# A helical minibinder against a bacterial ethanolamine utilization protein

A loop proline, the second of a consecutive pair, lay at the heart of the site on the target, a bacterial ethanolamine utilization protein. All structures and binding effects described here were computed, and none was measured.

Target sequence: MKKIMLIGRTSCGKTTLTQKLMNEEVKYKKTQAVSYKSRIIDTPGEYVENKIYYKSLLVLSADAKIIILVQSAIDGATLFPPKFSTMFPKKEVIGLVTKIDLEGADIERSKRFLLEAGATEVFTIGLNDKKGLEAIKKRLVMNES

Starting binder: NYSKEELERLISQFRDATAFVWEKAGEAIASGKSSEEEIDALFDEGLRLFAEYNRFNAELAAQ

Computed backbone of the complex, before any changes:
């Protein structure tokens, strides 16, 4: 059993992604009563300045196999320090750039933030972006096996 | 008020410094052999450097 941990600002699109994944979870688990809501760890991004929350992030990540760092394309700053991924040894760390459809979006800056943080792959998603969602779901389904 | 070139230079300097410290913190956590005080000190320094990195990135994006 694999759990996904999402890290990002409250407004970065994590809720929308979670809801879309939960809808696929319901479809996938038609024959098994398993809530994917318990498989997605939503973490407050502002915890970077509090050492107690770092320990909480480590504890929350213990059962997760995949860490998704979520960066809004319209955010000129990042929550994720360079080499942030070293906090999660033995975990897959991937990036997701959200809000790529909005004015002011800078996809390349956002990808740079996530790659510098140690993400090994970076996905993008915009509003009603079926192709972007399918790419993410395909990546996540591969790791559920 | 920094120029674009000055911001890029500062960002690069703080990126490298933050990466170095954060990598040390990650190694200390992974080893399981570092004291809590050593890990806390690394996080404190890393957070300080990251705040500067993040501030300059935000400033560049606003230009």
């Amino acid at each position: 059993m694999k759990k996904i941990m999402l890290i990002g600002r409250t407004s970065c699109g994590k809720t929308t992604l979670t809801q879309k994944l939960m809808n696929e979870e319901v479809k996938y688990k038609k024959t098994q009563a398993v809530s994917y809501k318990s498989r997605i760890i939503d973490t407050p991004g502002e915890y970077v300045e509090n050492k107690i929350y770092y320990k909480s992030l480590l504890v929350l990540s213990a059962d997760a196999k995949i860490i998704i760092l979520v960066q809004s394309a319209i955010d000129g700053a990042t929550l994720f320090p360079p080499k942030f991924s070293t906090m999660f040894p033995k975990k897959e760390v991937i990036g997701l750039v959200t809000k790529i459809d909005l004015e002011g979006a800078d996809i390349e800056r956002s990808k740079r933030f996530l790659l510098e943080a140690g993400a090994t792959e970076v996905f993008t998603i915009g509003l009603n972006d079926k192709k972007g969602l399918e790419a993410i779901k395909k990546r996540l389904v591969m790791n559920e096996s | 008020n920094y120029s674009k070139e000055e911001l890029e230079r500062l960002i690069s300097q703080f990126r490298d410094a933050t990466a170095f410290v954060w990598e040390k913190a990650g190694e200390a956590i992974a080893s399981g052999k570092s004291s809590e005080e050593e890990i806390d000190a690394l996080f404190d320094e890393g957070l300080r450097l990251f705040a500067e990195y993040n501030r300059f990135n935000a400033e560049l994006a606003a230009q």

Residues below belong to the binder unless assigned to the target. At the start, R15, T18 and A19 of helix 1 and F50 and Y53 of helix 2 surrounded that proline, target P82. Each candidate was built on and compared with the reference, the best design up to that point.

## The lysine-bearing helix and the proline loop

With A30V+F43A, predicted binding held steady, and the reference was kept. V30 added target M87 to its contact with target P89, while A43 kept target Y54 and exchanged target M87 for K51. W22 lost its hydrogen bond to the target T86 backbone, but I29 reached target Y54, so gains may have balanced losses.

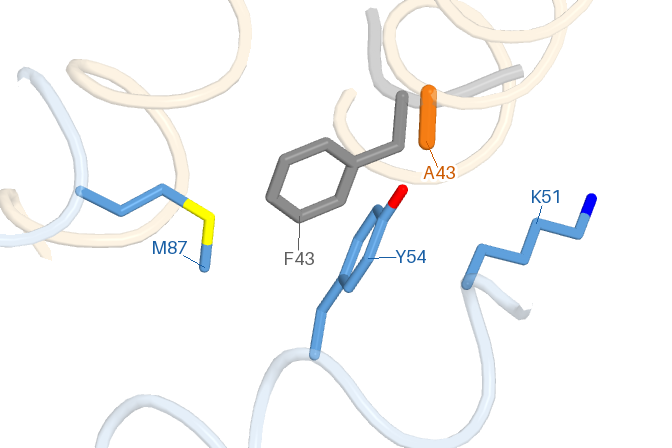
F43A beside target K51, Y54 and M87, with the old side chain gray, the new one orange and target residues blue. Dashes in these pictures mark polar contacts in a single prediction; a bond that most other predictions lack is treated as absent in the text.

In predicted binding, E36D left the binder on par with the reference and was not retained. The shorter acid stopped packing against target K55 but preserved the salt bridge, which apparently sufficed.

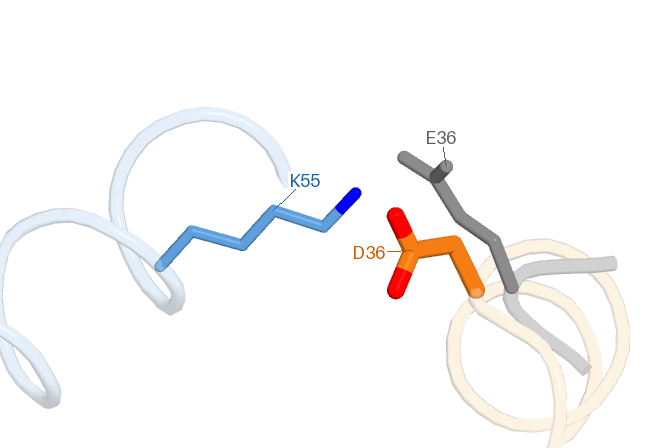
E36D beside target K55.

Adding T18N+E23R+N54L was expected to make binding far weaker. T18 had rested on target P82, E23 had grazed target K83 and T86, and N54 had hydrogen-bonded to the target T78 backbone. A leucine side chain cannot make that bond, but the candidate could not be placed reliably, leaving the cause uncertain.

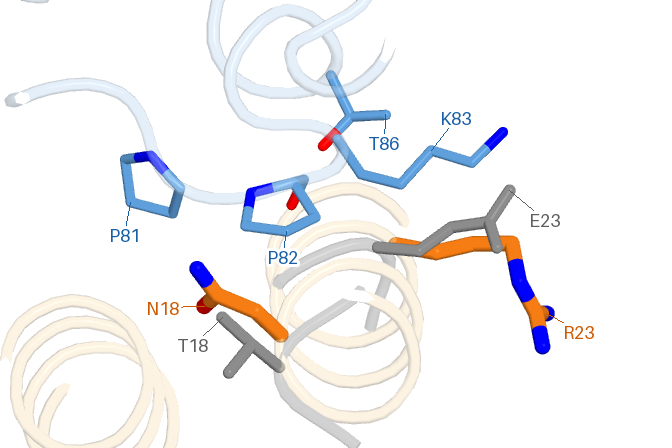
T18N+E23R laid onto the reference pose, near target P81, P82, K83 and T86.

In the presence of E23F, modelled binding appeared diminished. The ring only brushed target T86, and distant A61 lost target G76. Phenylalanine may have found too little to bury itself against at this edge.

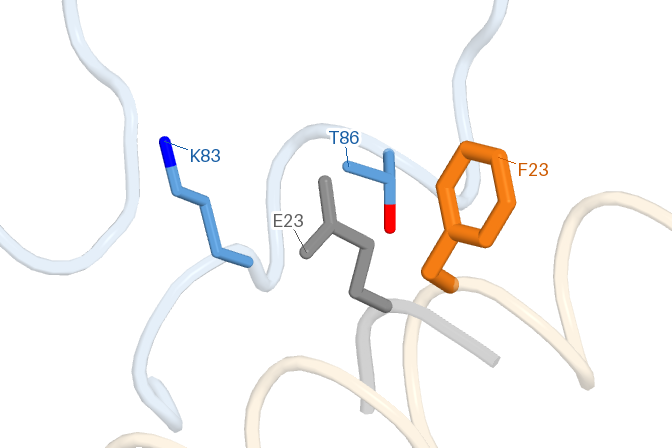
E23F beside target K83 and T86.

With F14Y+L47Y, predicted binding improved, and the candidate became the reference. In helix 2, L47 had lain against target E49 and Y54; tyrosine met target V48, N50 and K51 and hydrogen-bonded to the target V48 backbone. Position 14 made no lasting contact in either form, so Y47 was the likelier contributor, although it was not tested alone.

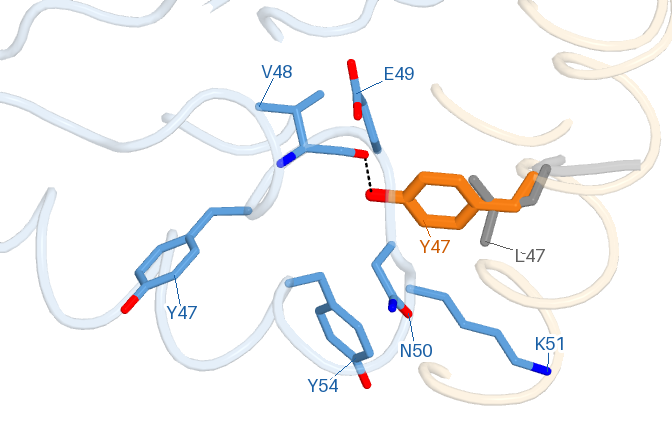
Binder L47Y among target V48, E49, N50, K51 and Y54.

## The flanking salt bridges

For binding the target, E36G+F43W+N57F was computed to be far inferior to the reference. Glycine gave up the salt bridge to target K55 and may have loosened helix 2. W43 spread onto target K55 and L58, and F57 kept target F113, but Y53 lost target P82 and A61 lost target G76.

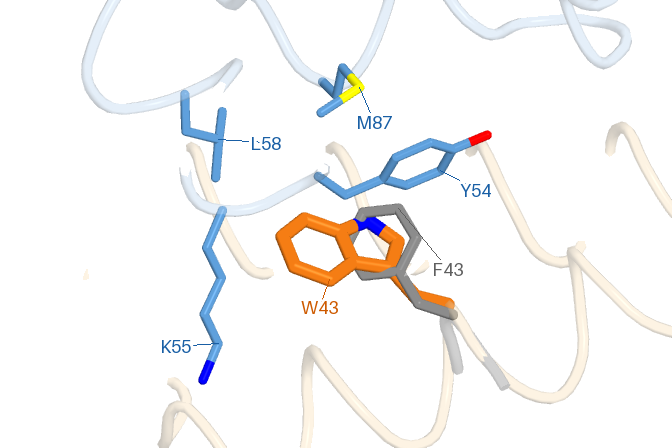
F43W among target Y54, K55, L58 and M87.

Introducing E23W+D44Y was predicted to weaken binding greatly. Y44 still lay against target K51 but lacked the charge for a salt bridge, and W23 merely skimmed target T86. The bridge from R15 to target E116 also disappeared, so lost charge pairing was a plausible cause.

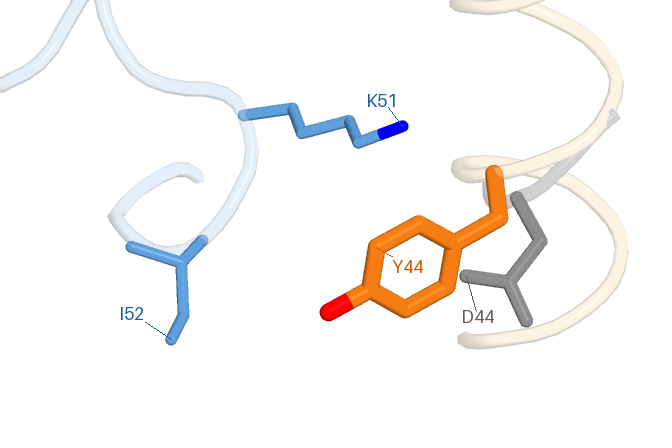
D44Y beside target K51 and I52.

With A30R+E36R+N57L present, computed binding appeared reduced. R30 gained a hydrogen bond to the target T86 backbone, and L57 stayed on target F113. R36, however, put a positive charge beside target K55, probably turning attraction into repulsion.

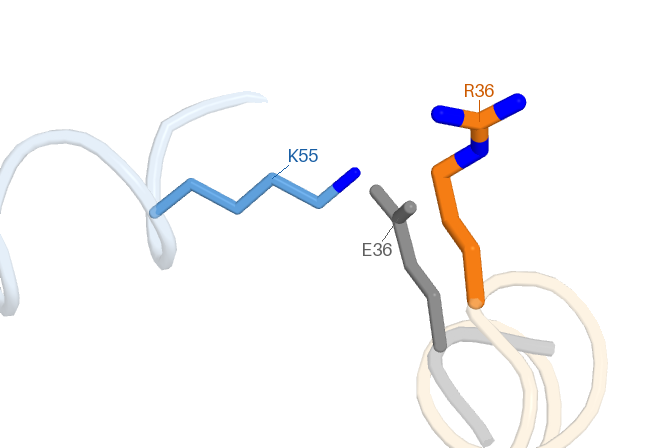
E36R beside target K55.

With R15K+T18V+D40Q, predicted binding deteriorated. K15 preserved the salt bridge to target E116, and V18 touched target P81 as well as P82. The visible loss was the hydrogen bond from D40 to target Y54, though its share was not isolated.

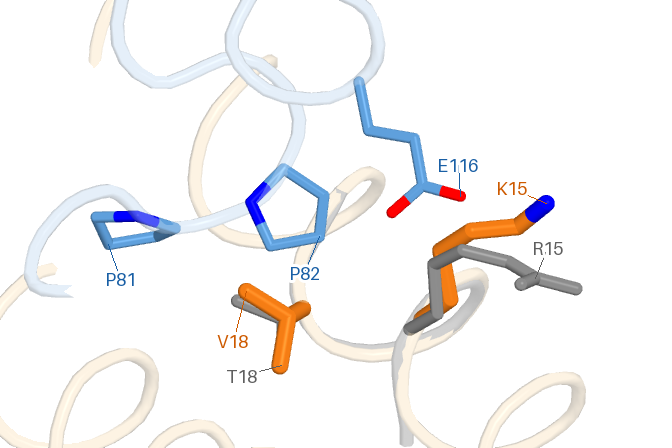
R15K+T18V beside target P81, P82 and E116.

## The central face of the binder helices

In modelled binding, F43Y+Y47V+F50R fell far below the reference, and no dependable bound arrangement emerged. F43 had contacted target Y54 and M87, Y47 had bonded to target V48, and F50 had covered the target loop from T78 to P82. Arginine probably suited that largely nonpolar surface poorly, and valine lacked the tyrosine's reach and hydroxyl.

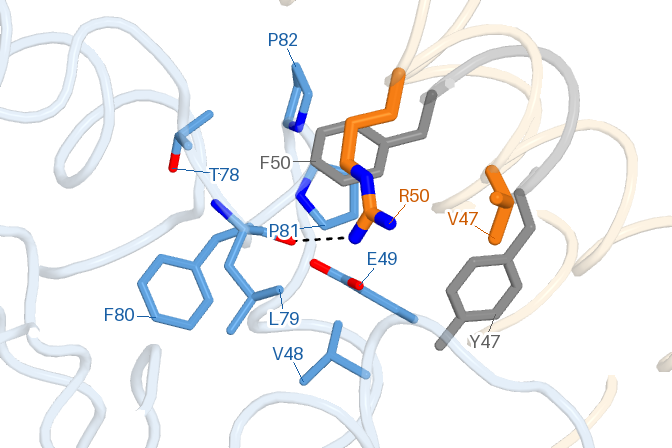
Y47V+F50R with target V48, E49 and T78 through P82.

Adding G26A+F43V+N54F was expected to make binding much weaker. The binder's position became uncertain, so new contacts could not be read. G26 had been close to target T86 and M87, while the other substitutions removed a ring from beside target Y54 and the amide that bonded to target T78.

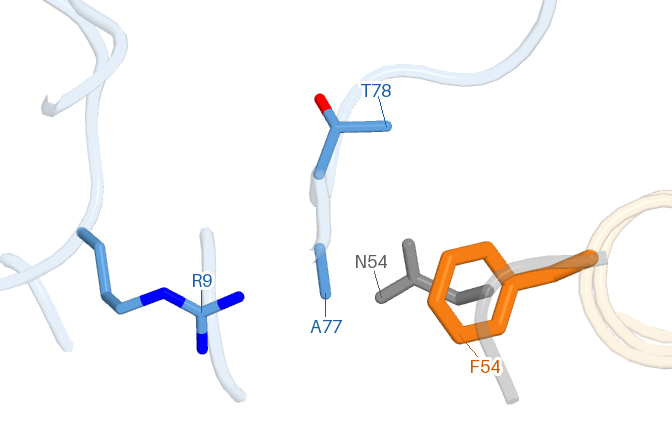
N54F beside target R9, A77 and T78.

In the presence of G26A alone, predicted binding appeared enhanced, giving a new reference. The added methyl group settled against target T86, which glycine had scarcely reached, and alanine may also have steadied helix 1. I29, F43 and Y47 gained packing, although W22 and D40 lost hydrogen bonds. The preceding decline therefore probably involved F43V, N54F or both.

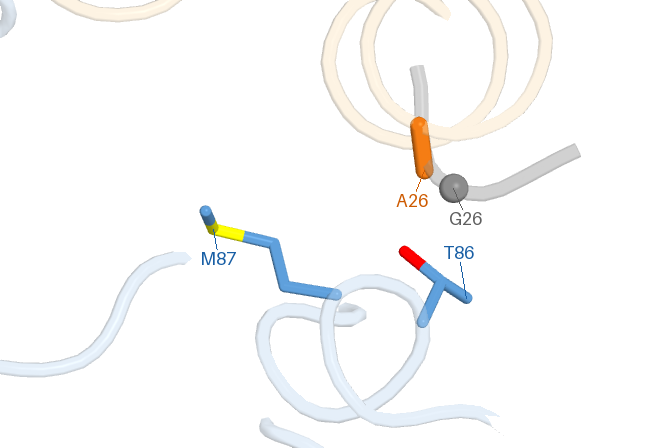
G26A beside target T86 and M87.

With Y47L+A58L, computed binding stayed about level, and the reference stood. L47 kept target K51 but forfeited the backbone bond to target V48, whereas L58 packed against target G76 and A77, which alanine had hardly touched. The two effects may have cancelled.

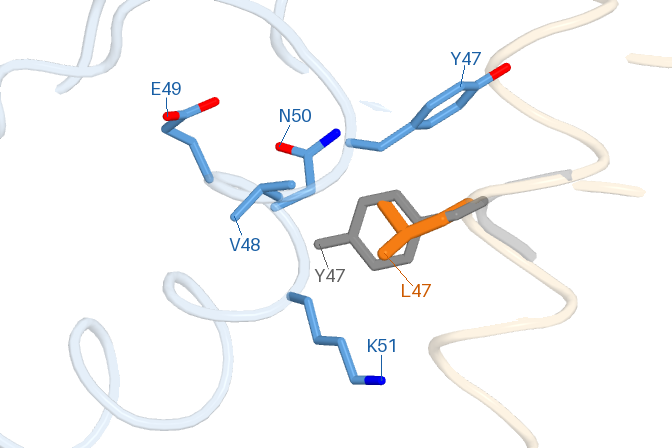
Binder Y47L beside target residues Y47 through K51.

In terms of predicted binding, D40E+Y47L made the binder inferior to the reference. L47 contacted target E49, N50 and K51 but again lacked the backbone bond. E40 only grazed target K51 and Y54, apparently offering no compensation.

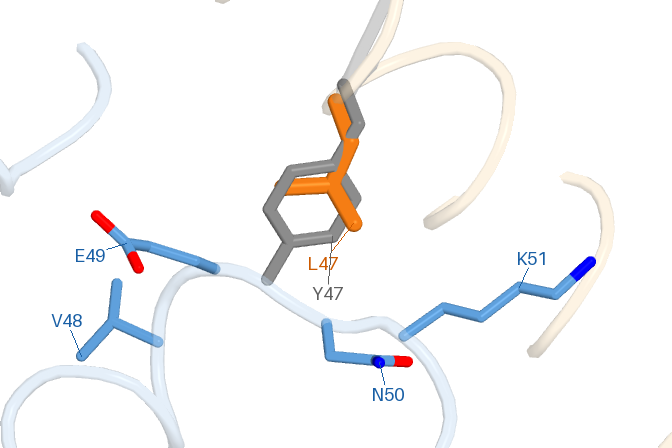
Y47L beside target V48, E49, N50 and K51.

Introducing I39F+D44Y was predicted to weaken binding sharply. F39 extended from target Y54 to K55, but Y44 gave up the salt bridge to target K51, and Y47 lost its bond to target V48. Both candidates carrying D44Y had fallen steeply, suggesting that the acid mattered.

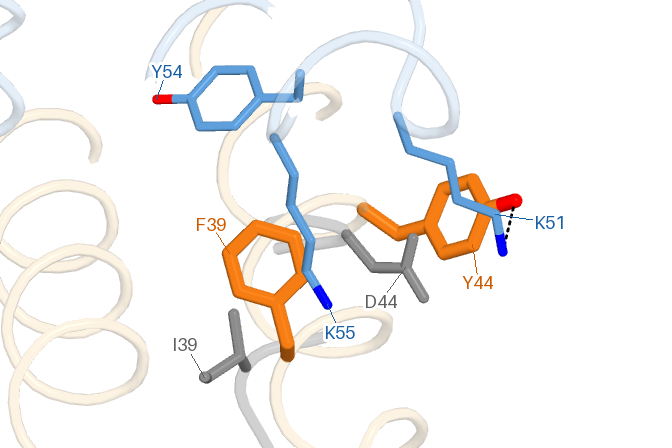
I39F+D44Y among target K51, Y54 and K55.

## The proline loop and the end of helix 2

With A19G+S34A+A58L present, modelled binding appeared stronger, and all three substitutions were carried forward. G19 largely withdrew from target P82 and K83, and loop position 34 remained without a stable contact. L58 again covered target G76 and A77, the most evident gain, though the credit could not be divided.

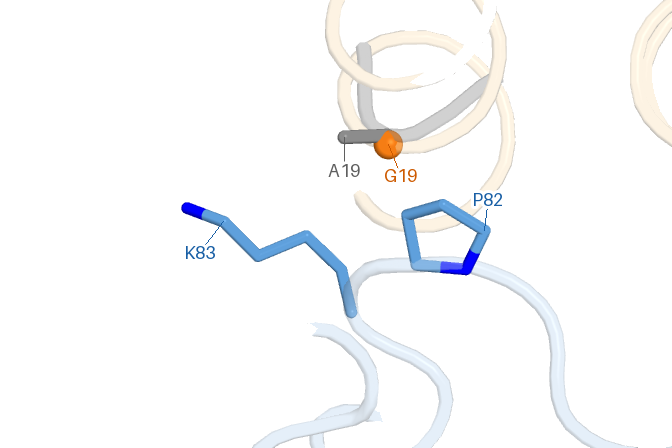
A19G beside target P82 and K83.

With E23L+N54H+A61K, predicted binding deteriorated severely, and no trustworthy complex was obtained. E23 had been at the fringe near target K83 and T86, as had A61 near target G76 and R109. Every candidate replacing N54 had lost a reliable pose, which implicated its bond to target T78 without proving it responsible.

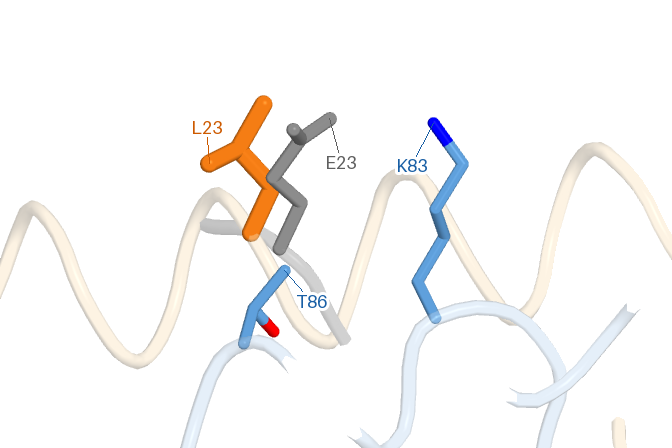
E23L laid onto the reference pose, near target K83 and T86.

In computed binding, E36D+Y53R+L58W left the binder far inferior to the reference. D36 kept its bridge to target K55, and W58 stayed on target G76 and A77. R53 traded tyrosine's hydrogen bond with target E116 for a salt bridge and left target P82 for F113. D40 lost its bridge to target K51 and N57 its hydrogen bond to target R112, so the new charge pair may not have repaid the losses.

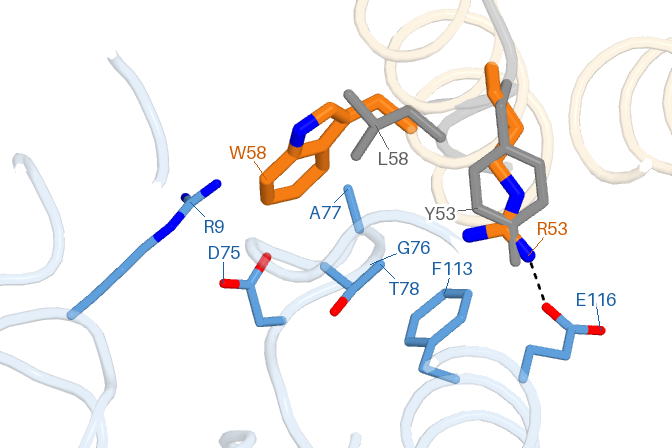
Y53R+L58W with target G76, A77, F113 and E116.

## The interface as a whole

The best design carried F14Y+A19G+G26A+S34A+L47Y+A58L. It was predicted to bind far better than the starting binder, through a confidently modelled interface.

Final binder: NYSKEELERLISQYRDATGFVWEKAAEAIASGKASEEEIDALFDEGYRLFAEYNRFNLELAAQ

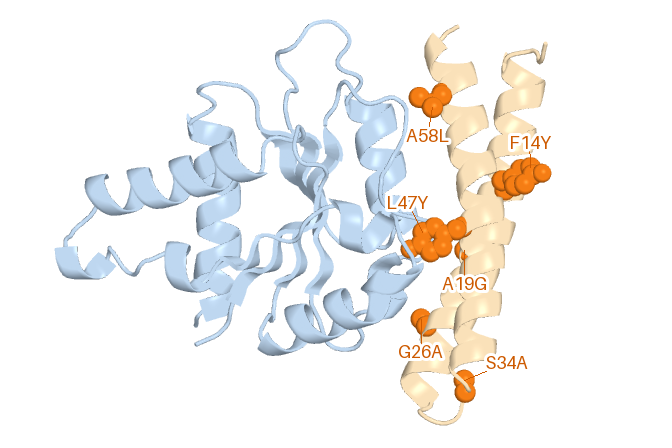
The final complex, with the target pale blue, the binder pale orange and side chains that differ from the start as orange spheres.

Along the target's proline loop, the predictions favored aromatic packing from W22, F50 and Y53, an amide at position 54 for the target T78 backbone, and alanine over glycine at position 26. Tyrosine at position 47, bonding to target V48, and leucine at position 58, covering target G76 and A77, also seemed preferred. At the flanks, the favored designs had complementary charges: D44 for target K51, either acid at position 36 for target K55, and R15 for target E116.

The predictions disfavored replacing N54, removing the acids at positions 36 and 44, putting arginine in place of F50 or Y53, and adding an aromatic ring at position 23. Of these cautions, only the last was supported by a substitution tested alone.